Substitutions in a minibinder for a DUF6894 protein

The target was a DUF6894 domain-containing protein from Methylobacterium: MPRYFFDVHDGGPEFDDTGTELAGPDESYAKARSLLPDIAREEIPRNGDHRTFTVLVKDENGQPVYSATLTYAGIRLQR

The starting minibinder had 81 residues: GITFVATRPDITAEEAARYDSGEVLAASLDLTADDDPDGAPVRIEVFLLSDDPVSDDVLDEFWDFVKEVALNPDVTPVRVN

Predicted starting complex, target first:
Amino acid sequence: MPRYFFDVHDGGPEFDDTGTELAGPDESYAKARSLLPDIAREEIPRNGDHRTFTVLVKDENGQPVYSATLTYAGIRLQR
Amino acid sequence: GITFVATRPDITAEEAARYDSGEVLAASLDLTADDDPDGAPVRIEVFLLSDDPVSDDVLDEFWDFVKEVALNPDVTPVRVN
């Protein structure tokens, strides 16, 4: 199965050195898109600030094949 | 109440007004199109609109909603609680 690498950029690159075996490109696109809210859920509630996350998908040859970006802009959350 | 809204950039004036009236969280998704990876990304605006304080459970539901939108970008759902 092809292997895809999911680098995360949120100020500087965090390279994916492990990769994930997926059936093909459509699965890599879906994984990139699903990672964005998962990252945001973990990071944003702490500050409520403006943040931008980009997931860059690379193939085994290091070629970029997909990207997706989430930009969060929140107002102060009260409880 | 609480409303989750996903829209393309042409959000209505009514939706924009609700944006100004309570707690607001906006997530903007810029997604490369599946059938044109070299093309301009498709942008979807996803909003949490609330007259009430937002709990951790509601935030978690919001991010689940964002994930659904990211995986189904041709659909602009509305969810009201």

The site had two parts. The binder's second strand paired with a target strand from Ser67 to Ile75 through backbone hydrogen bonds. Alongside, the binder's second helix lay against a target helix bearing Arg33, Pro37, Asp38 and Arg41. All structures, and all judgments of stronger, weaker or unchanged binding, were computed rather than measured.

Trial 1 combined D30P and W63L. Binder Asp30 had paired with target Thr69, while the tryptophan had covered target Pro37, Ala40, Arg41, Ile44 and Tyr72. Predicted binding went sharply downward, and the starting design was retained. No reliable complex emerged. Proline lacks the amide hydrogen used in strand pairing, and leucine fills less space than tryptophan, so either could have been responsible.

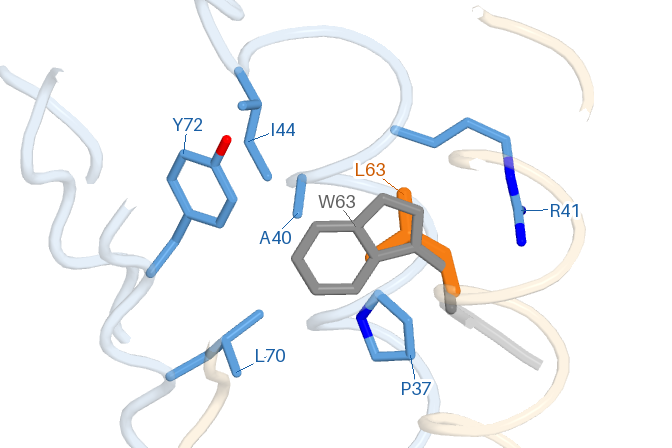
W63L, with the old side chain gray, the new one orange, and target residues including Pro37, Arg41 and Tyr72 blue. Each close-up shows one of several predicted models, with close polar atoms joined by dashes; the text counts only contacts that most of the models share.

Trial 2 made A13I and D34F. Binder Ala13 had no lasting contact, and binder Asp34 had formed a salt bridge with target Arg33. Compared with the start, the variant gained predicted affinity and became the best design so far. The isoleucine grazed target Ala73. The phenylalanine lay against target Pro64 through Ser67 and made a backbone hydrogen bond with Val65, which probably helped by extending the pairing, although neither substitution was tested alone.

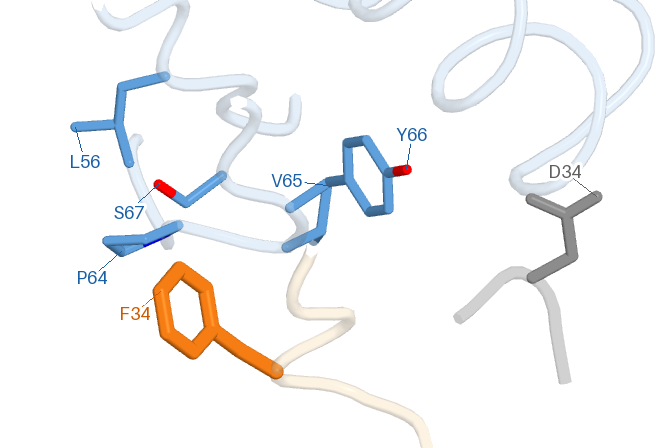
D34F beside target Leu56 and Pro64 through Ser67, with the old binder laid onto the new pose.

Trial 3 made S28T and D35N. Binder Ser28 had paired with target Thr71, and binder Asp35 had hydrogen-bonded to target Tyr29 and touched Val65. The prediction was that this variant might well bind just as before, and it was set aside. The threonine kept the pairing, while the asparagine only brushed target Pro64, suggesting that the aspartate's contacts added little.

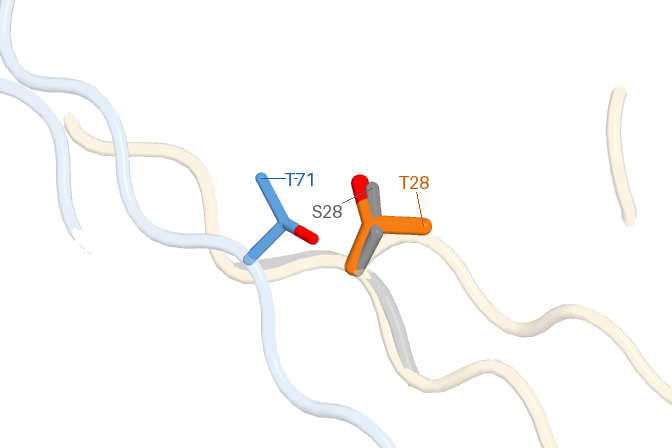
S28T beside target Thr71.

Trial 4 made A26G and T32P, at strand positions paired with target Ala73 and Ser67, respectively. Computed affinity was maintained, and neither was adopted. The glycine stayed paired. The proline lost its pairing but rested against target Tyr66 and Ser67, with hydrogen bonds from its backbone to target Arg33 and Tyr66. These contacts, and extra packing by binder Phe34, may have compensated.

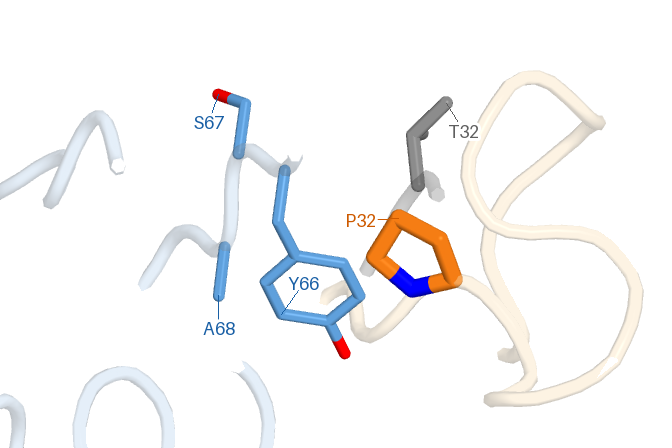
T32P beside target Tyr66, Ser67 and Ala68.

Trial 5 made the loop substitutions D20A and S55W. Binder Asp20 had grazed target Gln78, and binder Ser55 had no regular partner. The variant was predicted to bind more tightly, and both were carried forward. The alanine brushed target Leu77, and the tryptophan made no lasting contact. Elsewhere, binder Ile13 and Val24 gained packing against target Gly74 and Ile75, respectively, so the benefit may have been indirect.

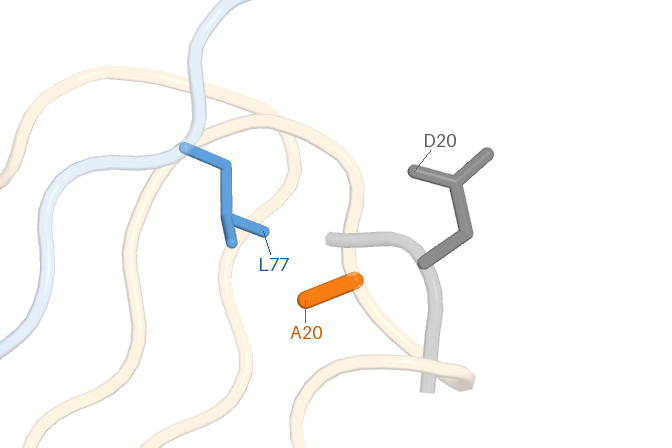
D20A near target Leu77, with the old binder laid onto the new pose.

Trial 6 made A20V and D60T. Binder Ala20 had lightly touched target Leu77, while binder Asp60 had held target Arg41 through a salt bridge and a backbone hydrogen bond. Relative to the best design so far, the pair gave a poorer predicted binder and was dropped. The valine remained peripheral, and the threonine scarcely reached the arginine. The lost salt bridge was a plausible cause, though not an isolated one.

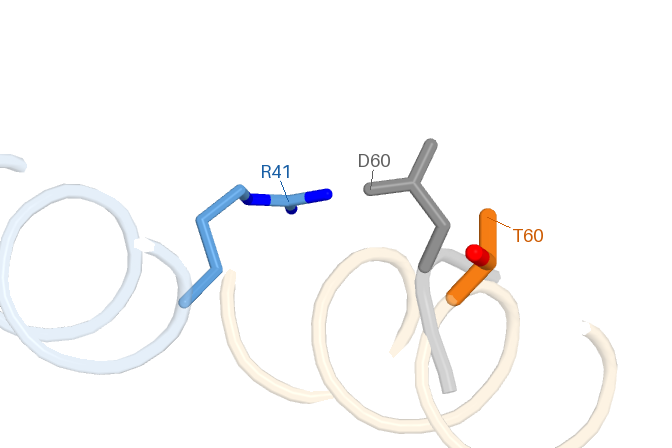
D60T beside target Arg41.

Trial 7 made A20L and E23D. Binder Ala20 had skimmed target Leu77, and binder Glu23 had packed against target Arg76 in a salt bridge. Modelled binding moved downward, and neither was kept. Both new residues preserved those contacts, but binder Val24 lost its packing against target Ile75. The shorter acid may have strained the local geometry, though the contacts gave no clear explanation.

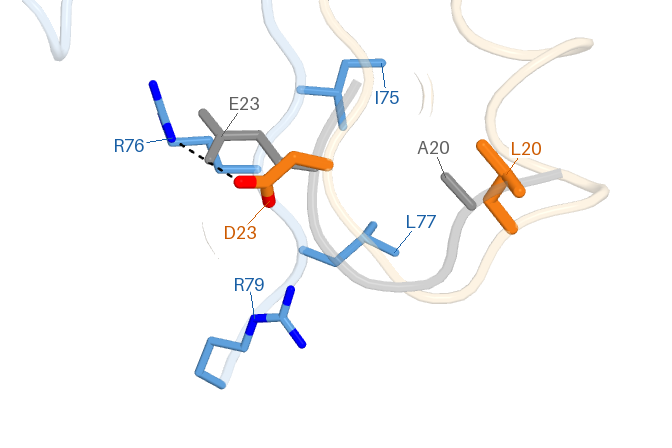
E23D and A20L near target Ile75, Arg76, Leu77 and Arg79.

Trial 8 made A27E and K67M. Binder Ala27 had rested on target Leu70, while binder Lys67 had touched target Pro37 and formed a salt bridge with Asp38. Compared with the best design so far, the variant showed a large loss of predicted affinity and was discarded. It could not be placed reliably on the target. A charge facing leucine, a missing salt bridge, or both might explain the loss.

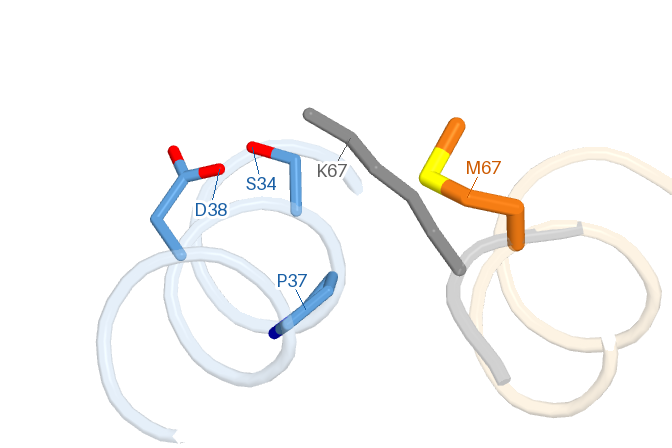
K67M near target Ser34, Pro37 and Asp38.

Trial 9 made P9E alone, in a binder loop with no persistent target contact. The prediction was that the binder might well bind far more avidly, and the substitution was carried forward. The glutamate found no regular target partner either, so the contacts did not explain the gain. Altered loop conformation or longer-range attraction to the site's arginines remained possibilities.

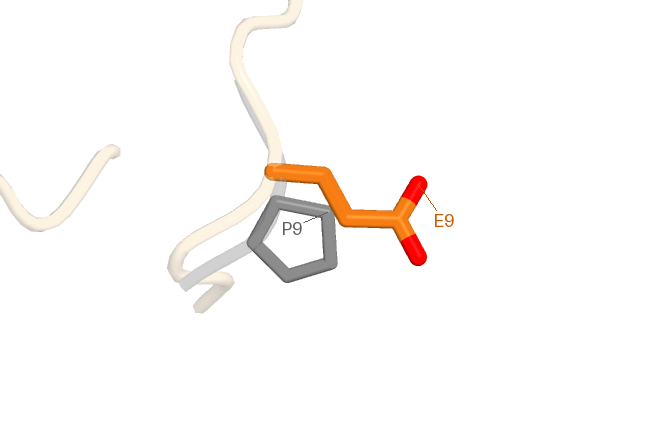
P9E, with no target residue close enough to be drawn.

Trial 10 made W63M, replacing the tryptophan that lay among target Pro37, Ala40, Arg41, Ile44 and Tyr72. The variant's predicted affinity decreased, so tryptophan stayed. Methionine reached the same residues except Ile44. A slender, flexible side chain probably filled this broad surface less well than the rigid indole ring, consistent with the earlier leucine variant.

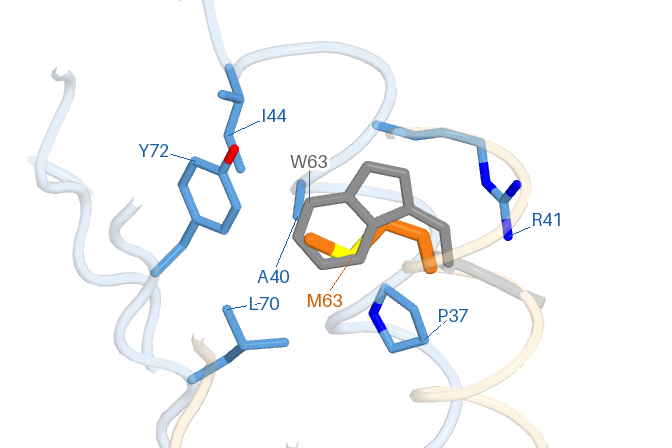
W63M among target Pro37, Ala40, Arg41, Ile44, Leu70 and Tyr72.

Trial 11 made L25N, where the leucine had leaned on target Tyr72. Modelled binding was likely on par with the best design so far, which stayed unchanged. The asparagine still lay against the tyrosine and added a hydrogen bond to it, perhaps offsetting the loss of nonpolar surface.

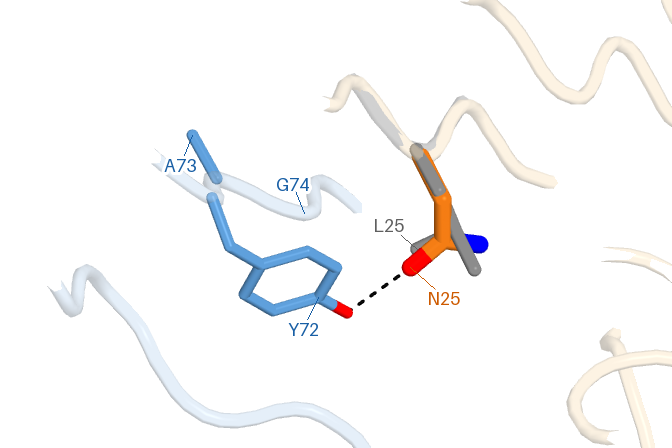
L25N beside target Tyr72, Ala73 and Gly74.

Trial 12 made V66N in the binder's second helix, where valine had touched target Pro37. This made the design a much poorer predicted binder, and valine was retained. No dependable complex was obtained. Asparagine is polar and costly to bury without hydrogen-bond partners, so it may have disrupted the nonpolar interface or the binder's own packing.

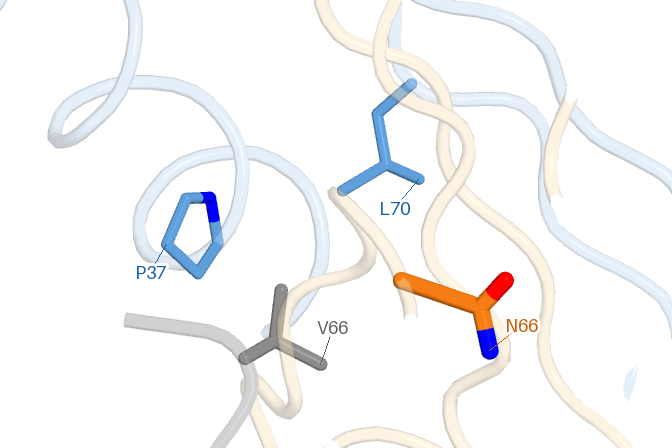
V66N near target Pro37 and Leu70, with the variant laid onto the earlier design's pose.

Trial 13 made G22T, where the glycine had paired with target Leu77. Predicted binding moved in neither direction appreciably, and glycine stayed. Threonine preserved the pairing, and binder Ser21 gained contact with target Arg79. The position apparently worked through its backbone.

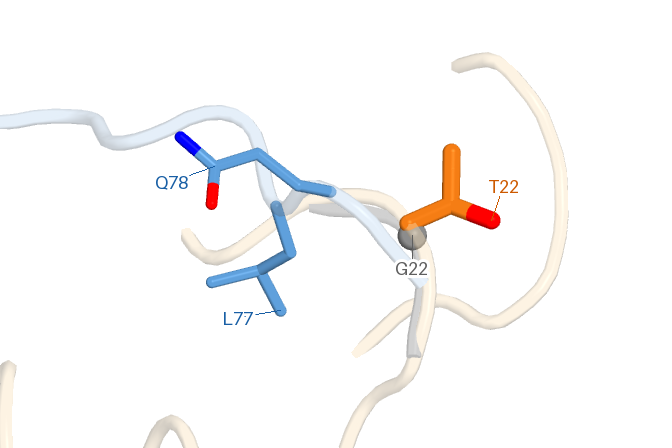
G22T beside target Leu77 and Gln78.

Trial 14 made F34L and V78S. Binder Phe34 had covered target Pro64 through Ser67, whereas binder Val78 had no stable contact. Compared with the best design so far, the variant showed essentially no change in computed affinity and was not adopted. Leucine lost target Ser67 but kept the other contacts, including the backbone bond to Val65, and the new serine stayed unengaged. An aromatic ring therefore seemed unnecessary here.

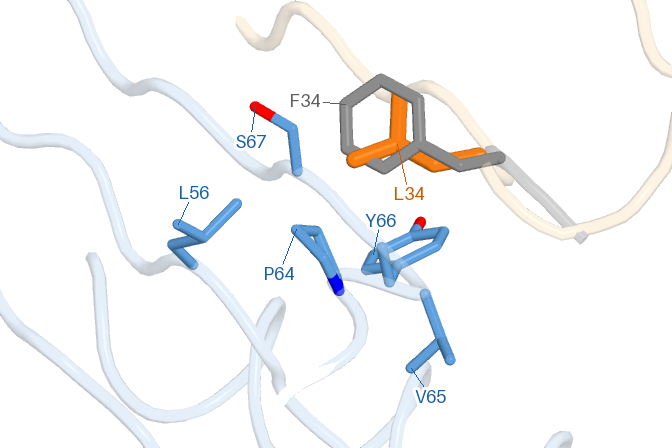
F34L beside target Leu56 and Pro64 through Ser67.

Trial 15 made E23W and S28W, replacing the salt-bridge partner of target Arg76 and the serine paired with target Thr71. The variant was predicted to bind less avidly and was set aside. Binder Trp23 lay against target Pro45, Ile75 and Arg76, and binder Trp28 against target Thr71 through Ala73. However, the salt bridge disappeared, as did packing elsewhere against target Ile44, Leu70 and Gly74. The bulky rings may have disturbed more than they contributed.

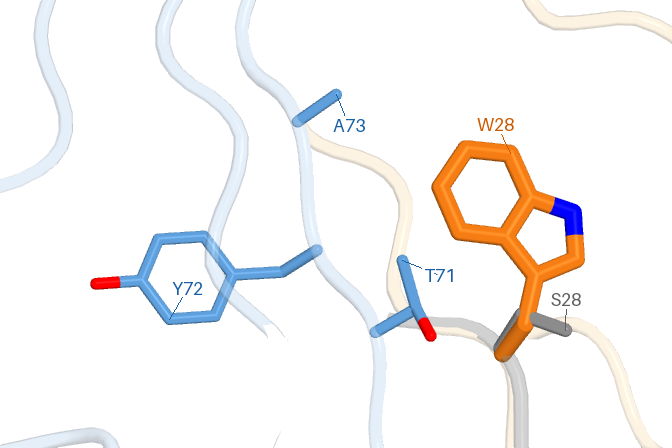
S28W beside target Thr71, Tyr72 and Ala73.

Trial 16 made V24L and D30Q, at positions paired with target Ile75 and Thr69, respectively. Expected affinity decreased, and neither was kept. Both pairings survived, but binder Ile13 lost contact with target Ala73 and Gly74. A small packing shift may have been responsible, though it could not be assigned to either substitution.

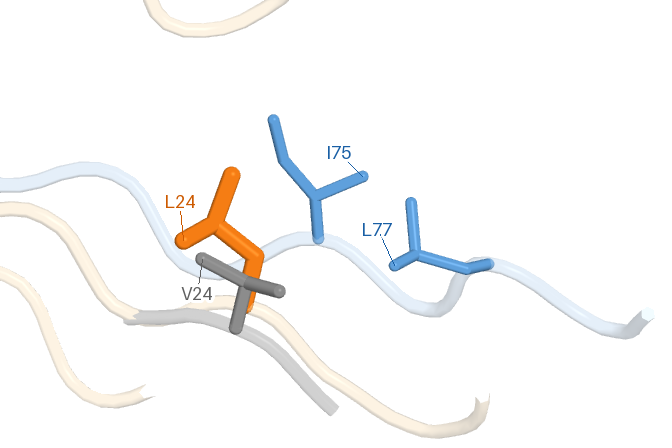
V24L near target Ile75 and Leu77.

Trial 17 made S21G and A26S. Binder Ser21 had brushed target Leu77 and Gln78, and binder Ala26 had paired with target Ala73. Modelled binding was likely looser than for the best design so far, and both were dropped. The glycine lost those faint contacts, while the new serine stayed paired. Such small differences did not readily explain the result.

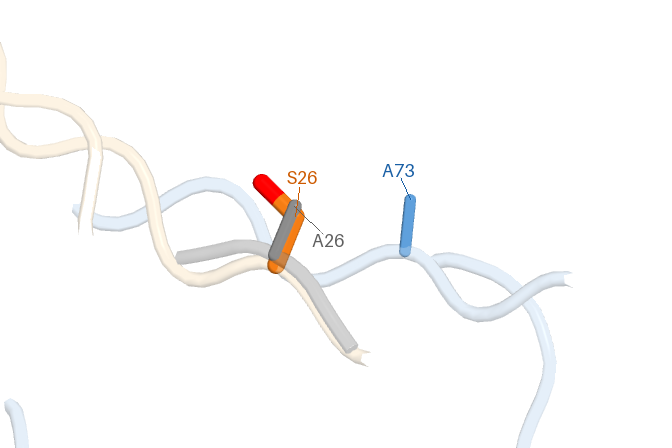
A26S beside target Ala73.

Trial 18 made E23L and S28K, again replacing the partners of target Arg76 and Thr71. The pair gave a poorer predicted binder and was not retained. Lysine kept the backbone pairing, but leucine only skimmed target Ile75 through Leu77. Every replacement of binder Glu23 had accompanied a decline, suggesting that both its charge and its length mattered, although each came with a second substitution.

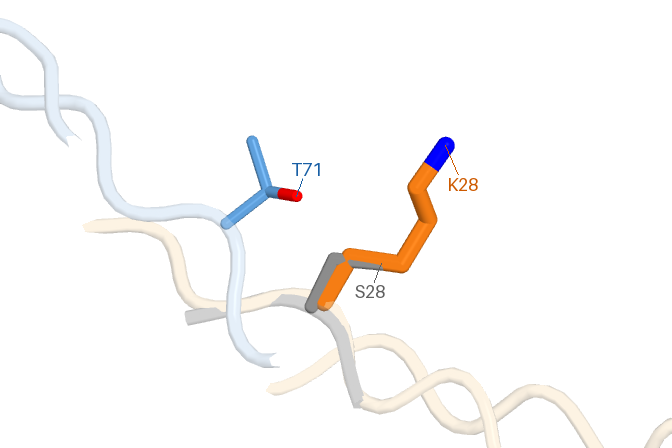
S28K beside target Thr71.

The best design overall came from trial 9, carried P9E, A13I, D20A, D34F and S55W, and was predicted to bind far better than the start: GITFVATREDITIEEAARYASGEVLAASLDLTAFDDPDGAPVRIEVFLLSDDPVWDDVLDEFWDFVKEVALNPDVTPVRVN

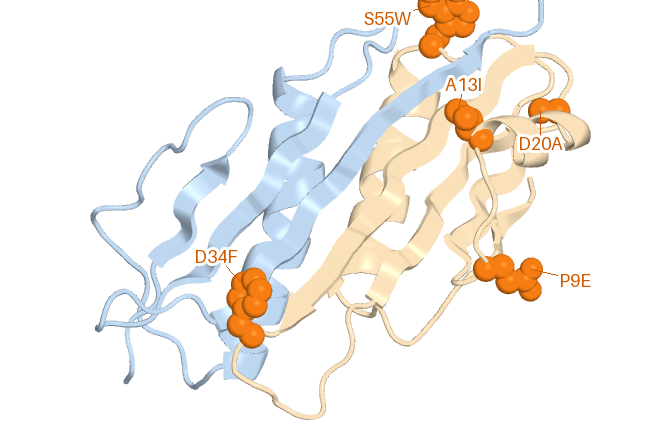
The whole final complex, with the target pale blue, the binder pale orange, and side chains that differ from the start as orange spheres.

The predictions favored a binder whose backbone, from position 22 to 34, paired along the target from Leu77 to Val65. Phenylalanine or leucine suited binder position 34, against target Pro64 through Tyr66. Elsewhere on this stretch, the favored design had a small nonpolar residue at 27 facing target Leu70 and glutamate at 23 facing target Arg76, with binder Ile13 packing nearby. Binder positions 22 and 28 tolerated threonine, and 25 tolerated asparagine.

On the binder's second helix, the predictions favored a nonpolar center bordered by complementary charges. Single substitutions supported the large ring of Trp63 and the nonpolar Val66, both against target Pro37. The favored design also set binder Asp60 and Asp64 against target Arg41, binder Asp56 against target Arg46, and binder Lys67 against target Asp38, though none of these was tested alone. Away from the interface, glutamate was strongly preferred to proline at binder position 9, for reasons that remained unclear.

The clearest things to avoid in the binder were a smaller side chain at 63 and a polar one at 66. Paired substitutions also cautioned against removing the salt bridges at 23, 60 and 67, placing a charge at 27, adding bulky residues at 28, or putting proline mid-strand at 30, although proline was tolerated nearer the strand's end at 32.